The target is a sorting nexin/Vps5-like C-terminal domain-containing protein.

Target sequence: MGSSGHRGANQRAVHGDNDSYHSSTLLSELSSLQARAEKLEAASSKVFGGDKSRIRKIEELKETIKVTEDAKNVAIREYERIKDNNRSEVERLDGERRADFMNMMKGFVVNQVGYAEKISNVWAKAAEETSQYDREKQSS

Starting minibinder sequence: PSFKEQALAIIEEILSLIEIGKQGPGVSQIIDQILDNLIILNDLIQKYPPDDPDVIEIKKIAKKVVDEIIDFVLDYAKDLAKKLFGN

In silico complex, binder last:
Amino acid sequence: MGSSGHRGANQRAVHGDNDSYHSSTLLSELSSLQARAEKLEAASSKVFGGDKSRIRKIEELKETIKVTEDAKNVAIREYERIKDNNRSEVERLDGERRADFMNMMKGFVVNQVGYAEKISNVWAKAAEETSQYDREKQSS
Amino acid sequence: PSFKEQALAIIEEILSLIEIGKQGPGVSQIIDQILDNLIILNDLIQKYPPDDPDVIEIKKIAKKVVDEIIDFVLDYAKDLAKKLFGN
């Protein structure tokens, strides 16, 4: 259990630091994007008013960012908890355990993003069908 | 320049920034520039009577531009999610 990493512990620690730095950069971009999404919402509604389709798209954007950000923060917190509780053990831990946890979180996020897209598509399709029905009814 | 000329110039800048953002890196900075231009456009529109025919026309165009901004930012958010969790 982690014994394969004696020499790899140093390389794994360096590699793990690079992965953490890259993930931290992307997470910072997501946090900044949330603020931009709120600026976009404010600018869109201040002058142009609310349109159901536009409001729904902005909500999809904010939900996508929020779900992704929350899932990554949970993954980081869990990794840090394991590291803090077993600092010397974490250095020796087989990479499989950490990778399995991250794969589980990836699956969760992918599903949540997929559900948000499906919900948005269902609403868009329903709006389109309602518009087609109204046009066909008035044309007849 | 007239209201309509100023508004259309801002709109063209936003659309140009969207196209640049689709092509490569620096998307975060490009989004900031798009939002800054949208705020300038909103401030410009607010200076004129809302029943002005040019204001009404520009608002219709701006609504479509806002839809394009939202789509662009949403696509970027999805790309970040994919990069953050692999694939």

All structures and binding outcomes here are computed predictions, not measurements.

Round 1. With F85I, the predicted affinity of the binder for the target stays about where it was. Phe85, at the end of binder helix 3, rests on target Ala71 and Lys72, whereas isoleucine only grazes target Val110. The ring's contacts seem to add little, and the starting design remains the baseline.

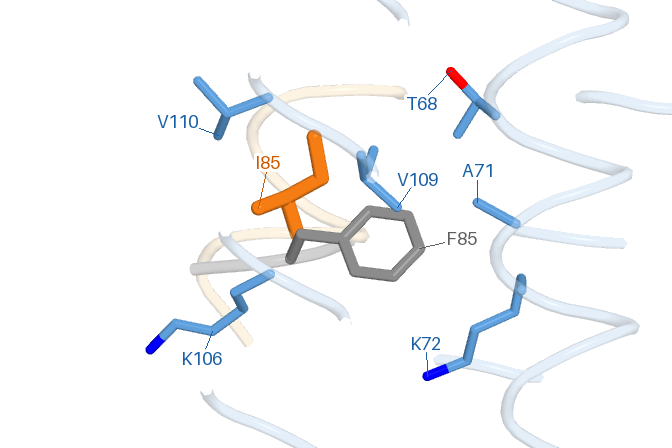
F85I near target Ala71, Lys72 and Val110, with the old side chain in gray, the new one in orange and target residues in blue. Here and below, any dashes link polar atoms that lie close in one sampled model; some don't hold up in repeat predictions, and the text doesn't count them.

Round 2. Were the binder to take on V73M, the expected result would be an improvement in binding. Val73 in binder helix 3 meets only target Leu61, while methionine also reaches Leu33, Arg36 and Ala37. Its long, flexible side chain probably fills a largely nonpolar space that valine cannot span. V73M enters the baseline.

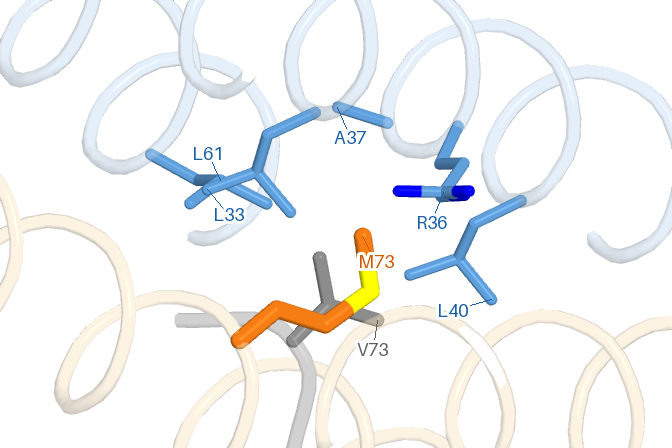
V73M among target Leu33, Arg36, Ala37 and Leu61.

Round 3. A62I is predicted to be a wash. Alanine and isoleucine at this helix 3 position both lie against target Phe48, so the added bulk finds no new partner. The baseline keeps Ala62.

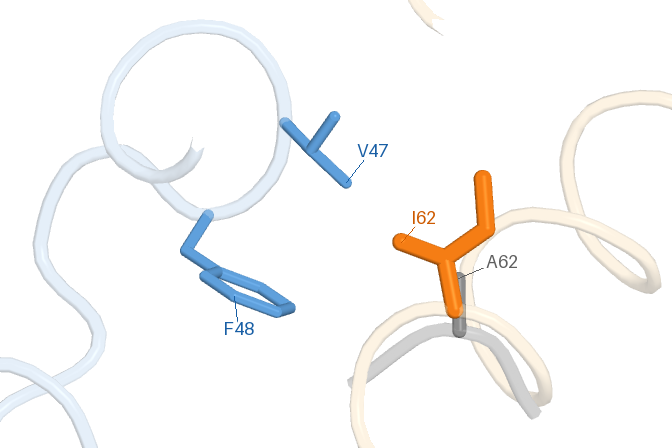
A62I beside target Val47 and Phe48.

Round 4. The modelled consequence of D67W+M73I is greatly weakened binding. In binder helix 3, Asp67 only brushes target Arg54 and Lys57, while tryptophan lies against both and Ser53. Binder Ile73 keeps target Leu33 and Leu61 but loses Arg36 and Ala37. Shorter reach at 73 and the removal of an acid beside basic residues are both plausible causes. Neither change is kept.

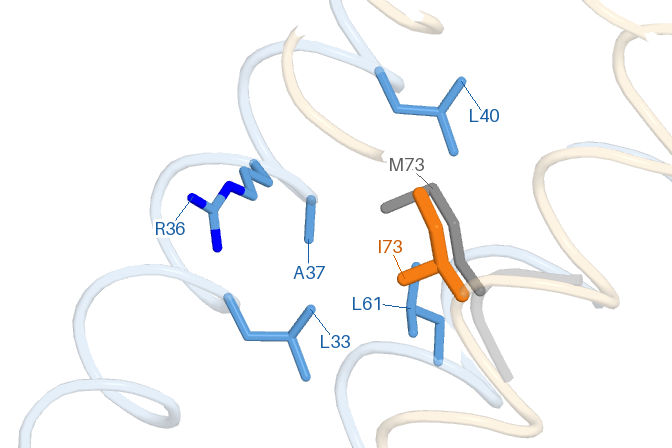
M73I among target Leu33, Arg36, Ala37 and Leu61.

Round 5. With K60Q, the computed affinity hardly moves. Neither lysine nor glutamine at this helix 3 position makes lasting contact with the target, and the baseline stands.

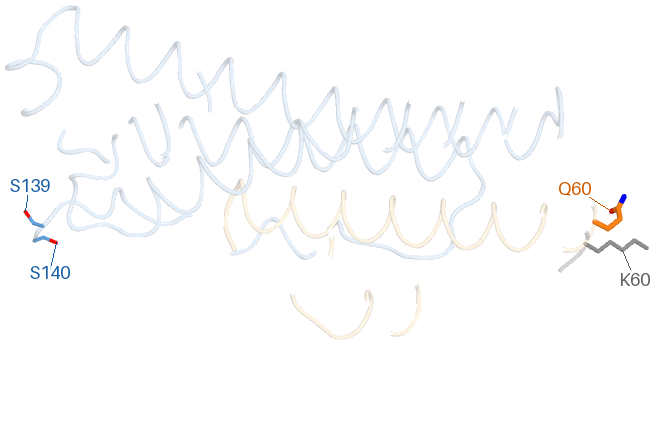
K60Q with target Ser139 and Ser140.

Round 6. Were the binder to adopt V66F+F85N, both in helix 3, the predicted result would be weaker binding. Binder Val66 touches target Phe48, and phenylalanine adds Leu40, Ala43, Ser44 and Arg54. Binder Asn85 gives up the ring's contacts, which in this baseline include target Ala71, Lys72 and Met105. Helix 2 also loses contacts with target Lys39 and Ala43, so a ring at 66 may crowd the interface, though its effect is not isolated. Both changes are dropped.

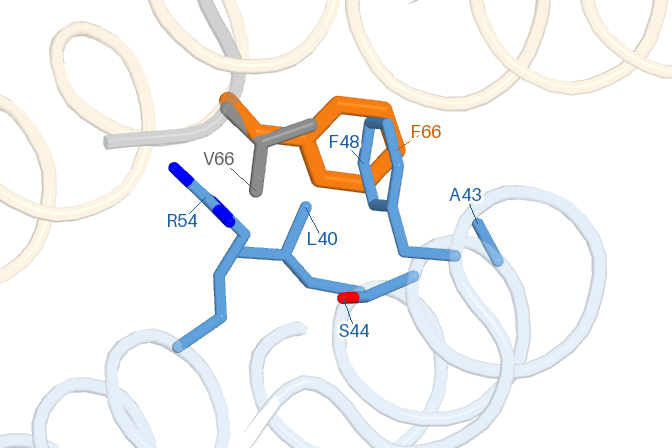
V66F among target Leu40, Ala43, Ser44, Phe48 and Arg54.

Round 7. L84V is a probable wash in the model. Leu84 in binder helix 3 reaches target Ser23, Leu26, Leu27, Leu30 and Lys72, while the shorter valine meets Thr68 and Lys72. The contacts do not explain why so much packing is dispensable. The baseline retains leucine.

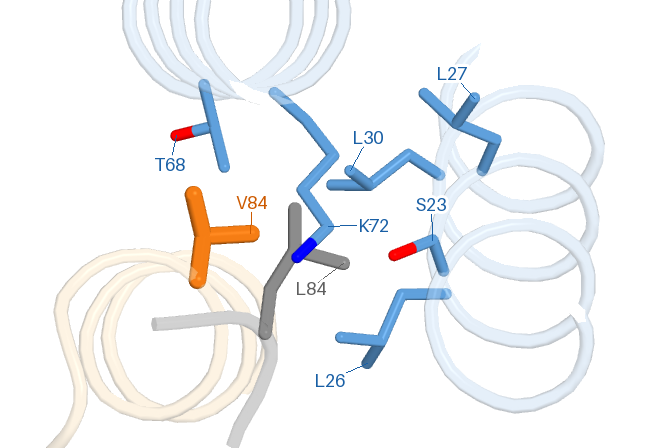
L84V near target Leu26, Leu30, Thr68 and Lys72.

Round 8. The expected consequence of G86Q is preserved binding. Gly86, in the loop after binder helix 3, only skims target Lys106, and glutamine finds no stable partner. The change is not carried forward.

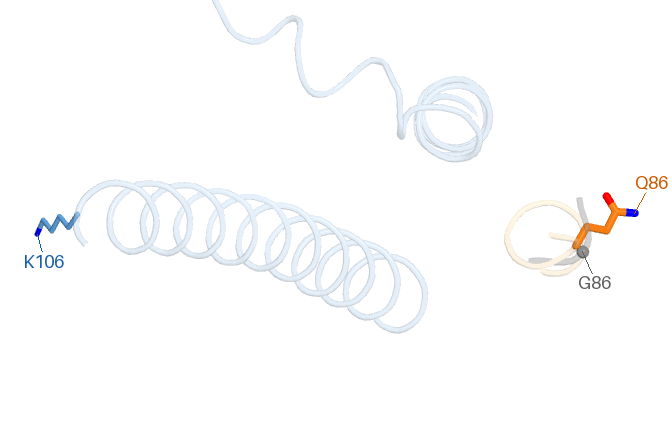
G86Q near target Lys106.

Round 9. With Q23K, the predicted affinity stays roughly level. This position in binder helix 1 engages the target with neither side chain, so the new charge has no evident role. The baseline is unchanged.

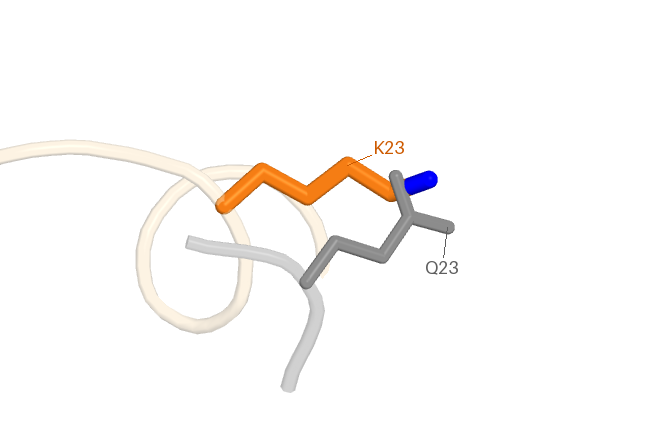
Q23K, with no target residue close enough to be drawn.

Round 10. Were the binder to take on A62G, the computed result would be better binding. Glycine in helix 3 keeps only a trace of alanine's contact with target Phe48, but in helix 2, binder Ile45 now meets that ring and binder Gln46 meets target Val47. Removing the methyl group may let helix 2 settle against the target. Simple crowding is a doubtful explanation, since the larger isoleucine is tolerated. A62G joins the baseline.

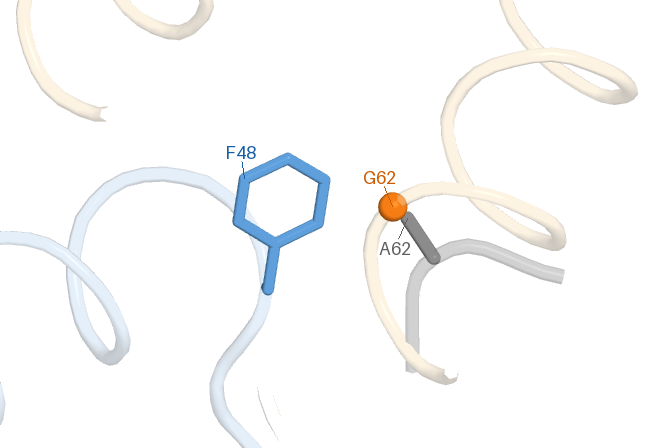
A62G beside target Phe48.

Round 11. Q46K+V66E is predicted to impair binding. In binder helix 2, Gln46 rests on target Val47, whereas lysine brings a like charge near target Lys46. Binder Glu66 keeps valine's neighbors and gains a hydrogen bond to target Ser44 and a salt bridge to Arg54, but places a charge against the nonpolar Leu40 and Phe48. Repulsion, the cost of burying an acid, or both may outweigh the new bonds. Neither change is kept.

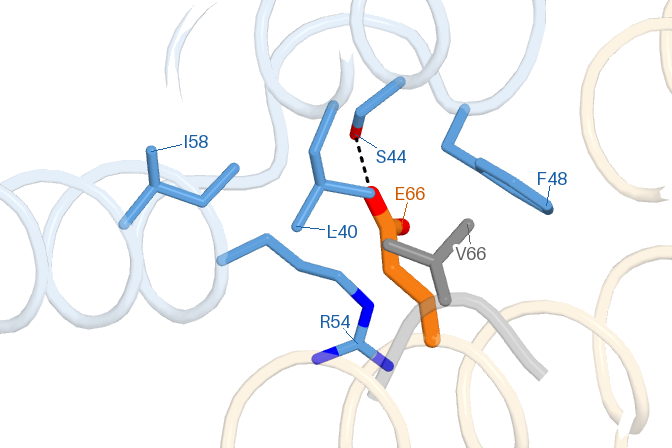
V66E among target Leu40, Ser44, Phe48 and Arg54.

Round 12. The modelled consequence of F85L is essentially unaltered binding. Leucine retains target Ala71 and Lys72 and adds Thr68, while giving up Met105, Lys106 and Val109. As with isoleucine, an aliphatic side chain seems to serve about as well as the ring. The baseline keeps Phe85.

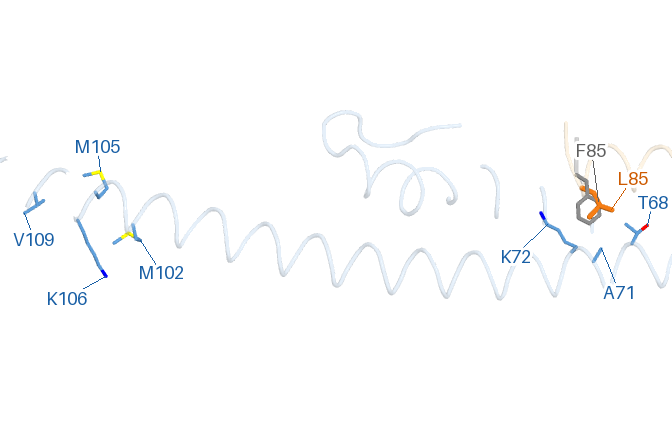
F85L near target Thr68, Ala71, Lys72 and Lys106.

Round 13. With L35G, the predicted affinity falls sharply. Leu35 in binder helix 2 nestles against target Arg36, Lys39 and Leu40, and glycine holds none of them. Arginine and lysine have long hydrocarbon stems that can pack well with leucine. Losing this packing is the likely cause, and glycine may also loosen the helix. Leucine stays.

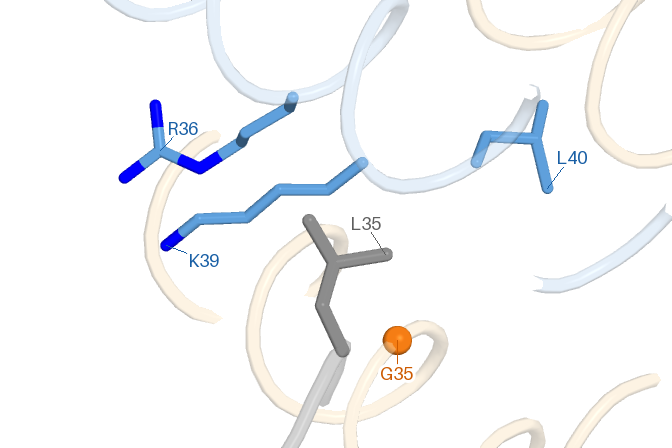
L35G facing target Arg36, Lys39 and Leu40.

Round 14. Were the binder to adopt D36E, little difference in binding would be expected. Asp36 in binder helix 2 forms a salt bridge with target Lys39 that the longer glutamate does not maintain, suggesting that this bridge contributes little. The baseline keeps aspartate.

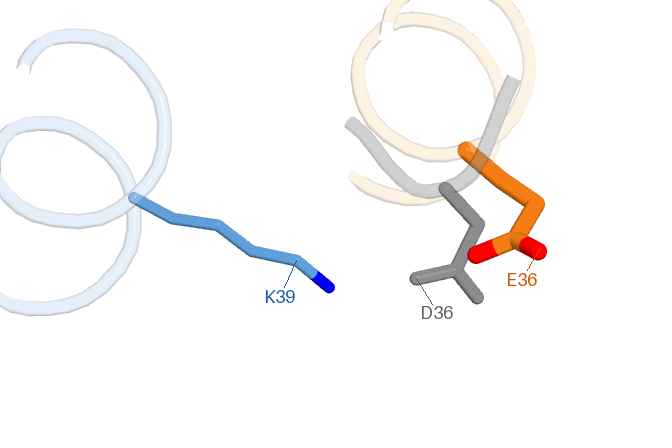
D36E beside target Lys39.

Round 15. S28E+V66R is a severe impairment in the model. Ser28 in binder helix 2 hydrogen-bonds to target Glu29, and glutamate replaces that bond with a meeting of like charges. Binder Arg66 loses valine's contact with target Phe48 and lies against the similarly charged Arg54. Either mismatch could be responsible, and both changes are dropped.

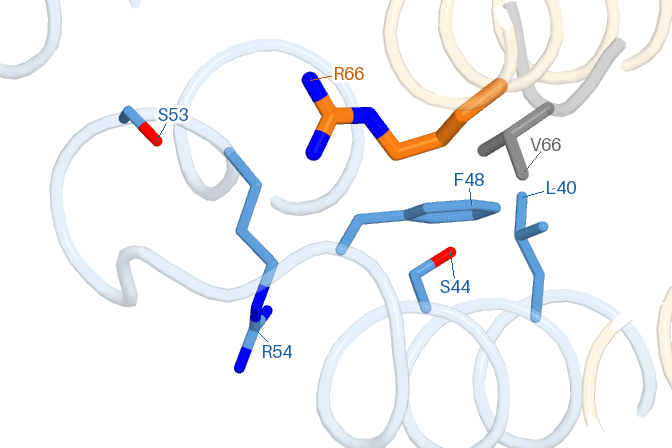
V66R among target Ser44, Phe48 and Arg54.

Round 16. The predicted consequence of M73E is much weaker binding. Binder Met73 touches target Arg36, Ala37 and Leu61 in this baseline, but glutamate keeps only Leu61 and forms no salt bridge with Arg36. Lost packing and an unpaired charge in nonpolar surroundings probably outweigh the contacts gained elsewhere. Methionine stays.

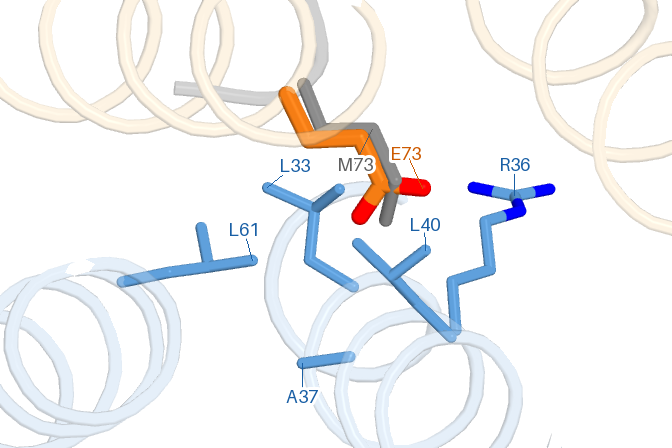
M73E among target Arg36, Ala37 and Leu61.

Round 17. With L35F, the computed affinity drops steeply. The ring retains target Arg36 and Leu40 but loses Lys39. Along helix 2, binder Asp36 loses its salt bridge, and binder Leu38 and Asn42 part from target Ala43. Taken with L35G, this suggests a site that fits leucine closely, with phenylalanine displacing the helix. The baseline stands.

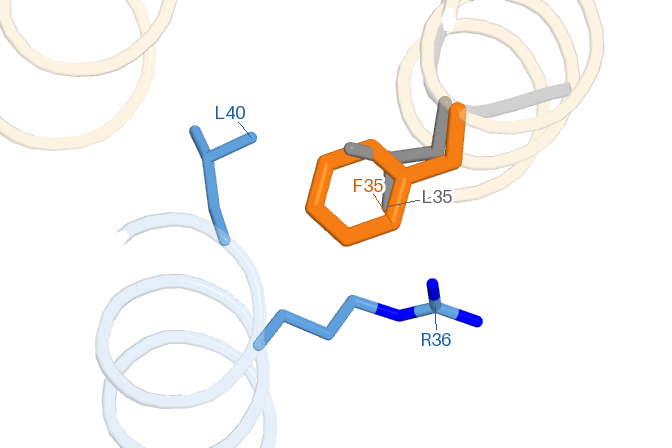
L35F beside target Arg36 and Leu40, with the old binder laid onto the new pose.

Round 18. Were the binder to take on N42V+L74M, the predicted result would be improved binding. Asn42 in binder helix 2 hydrogen-bonds to the backbone of target Ala43 and touches Val47, while valine gives up the bond and lies against Lys46 and Val47. In helix 3, binder Met74 meets target Glu60, Leu61 and Thr64, just as leucine does. Nonpolar fit may improve at either site, so neither change can take the credit alone. Both enter the baseline.

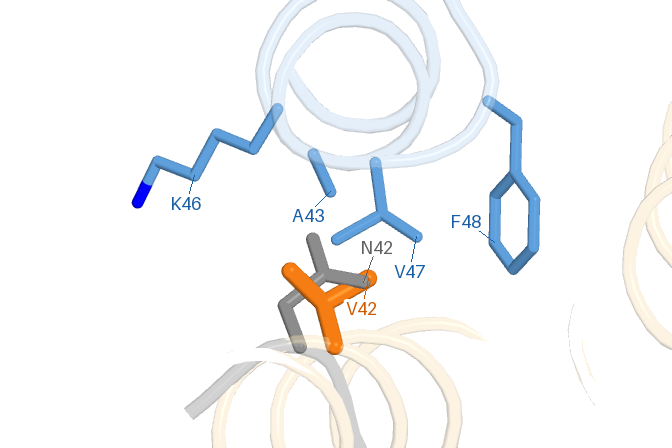
N42V near target Ala43, Lys46 and Val47.

Round 19. A81K is expected to be a wash. Alanine and lysine at this helix 3 position both rest on target Thr68, and the added charge gains no partner. The baseline keeps alanine.

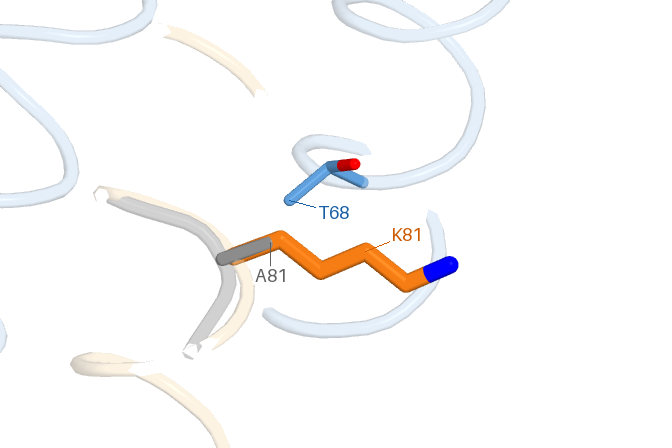
A81K beside target Thr68.

The best design in the series carries N42V+A62G+V73M+L74M. It ranks far above the start in predicted binding, and its interface is modelled with confidence.

Final sequence: PSFKEQALAIIEEILSLIEIGKQGPGVSQIIDQILDNLIILVDLIQKYPPDDPDVIEIKKIGKKVVDEIIDFMMDYAKDLAKKLFGN

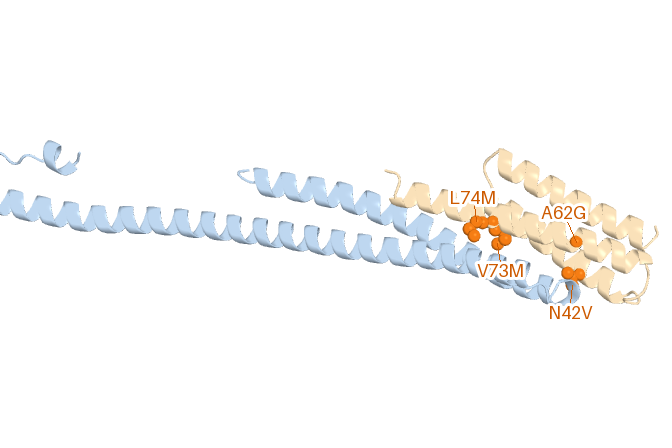
The final complex, with the target in pale blue, the binder in pale orange and the side chains that differ from the start as orange spheres.

Against this target, the predictions favor closely fitted nonpolar side chains on binder helices 2 and 3. The clearest preferences are leucine at 35, against target Arg36, Lys39 and Leu40, and methionine at 73, reaching from target Leu61 to Arg36 and Ala37. Around target Val47 and Phe48, they favor glycine at binder position 62 and probably valine at 66, although every replacement of that valine comes with a second change. Binder Val42 and Met74 are favored as a pair.

Polar contacts border this packing in the best model: binder Ser28 and Tyr76 hydrogen-bond to target Glu29, and binder Asp32, Asp67 and Asp71 pair with target Arg36, Arg54 and Lys57, respectively. Their individual worth is untested. Binder positions 23, 36, 60, 81, 84, 85 and 86 tolerate the single changes tried. The predictions argue against glycine or an aromatic ring at 35 and a short or acidic side chain at 73, and, less certainly, against bulk or charge at 66 and like charges facing target Glu29 or Lys46.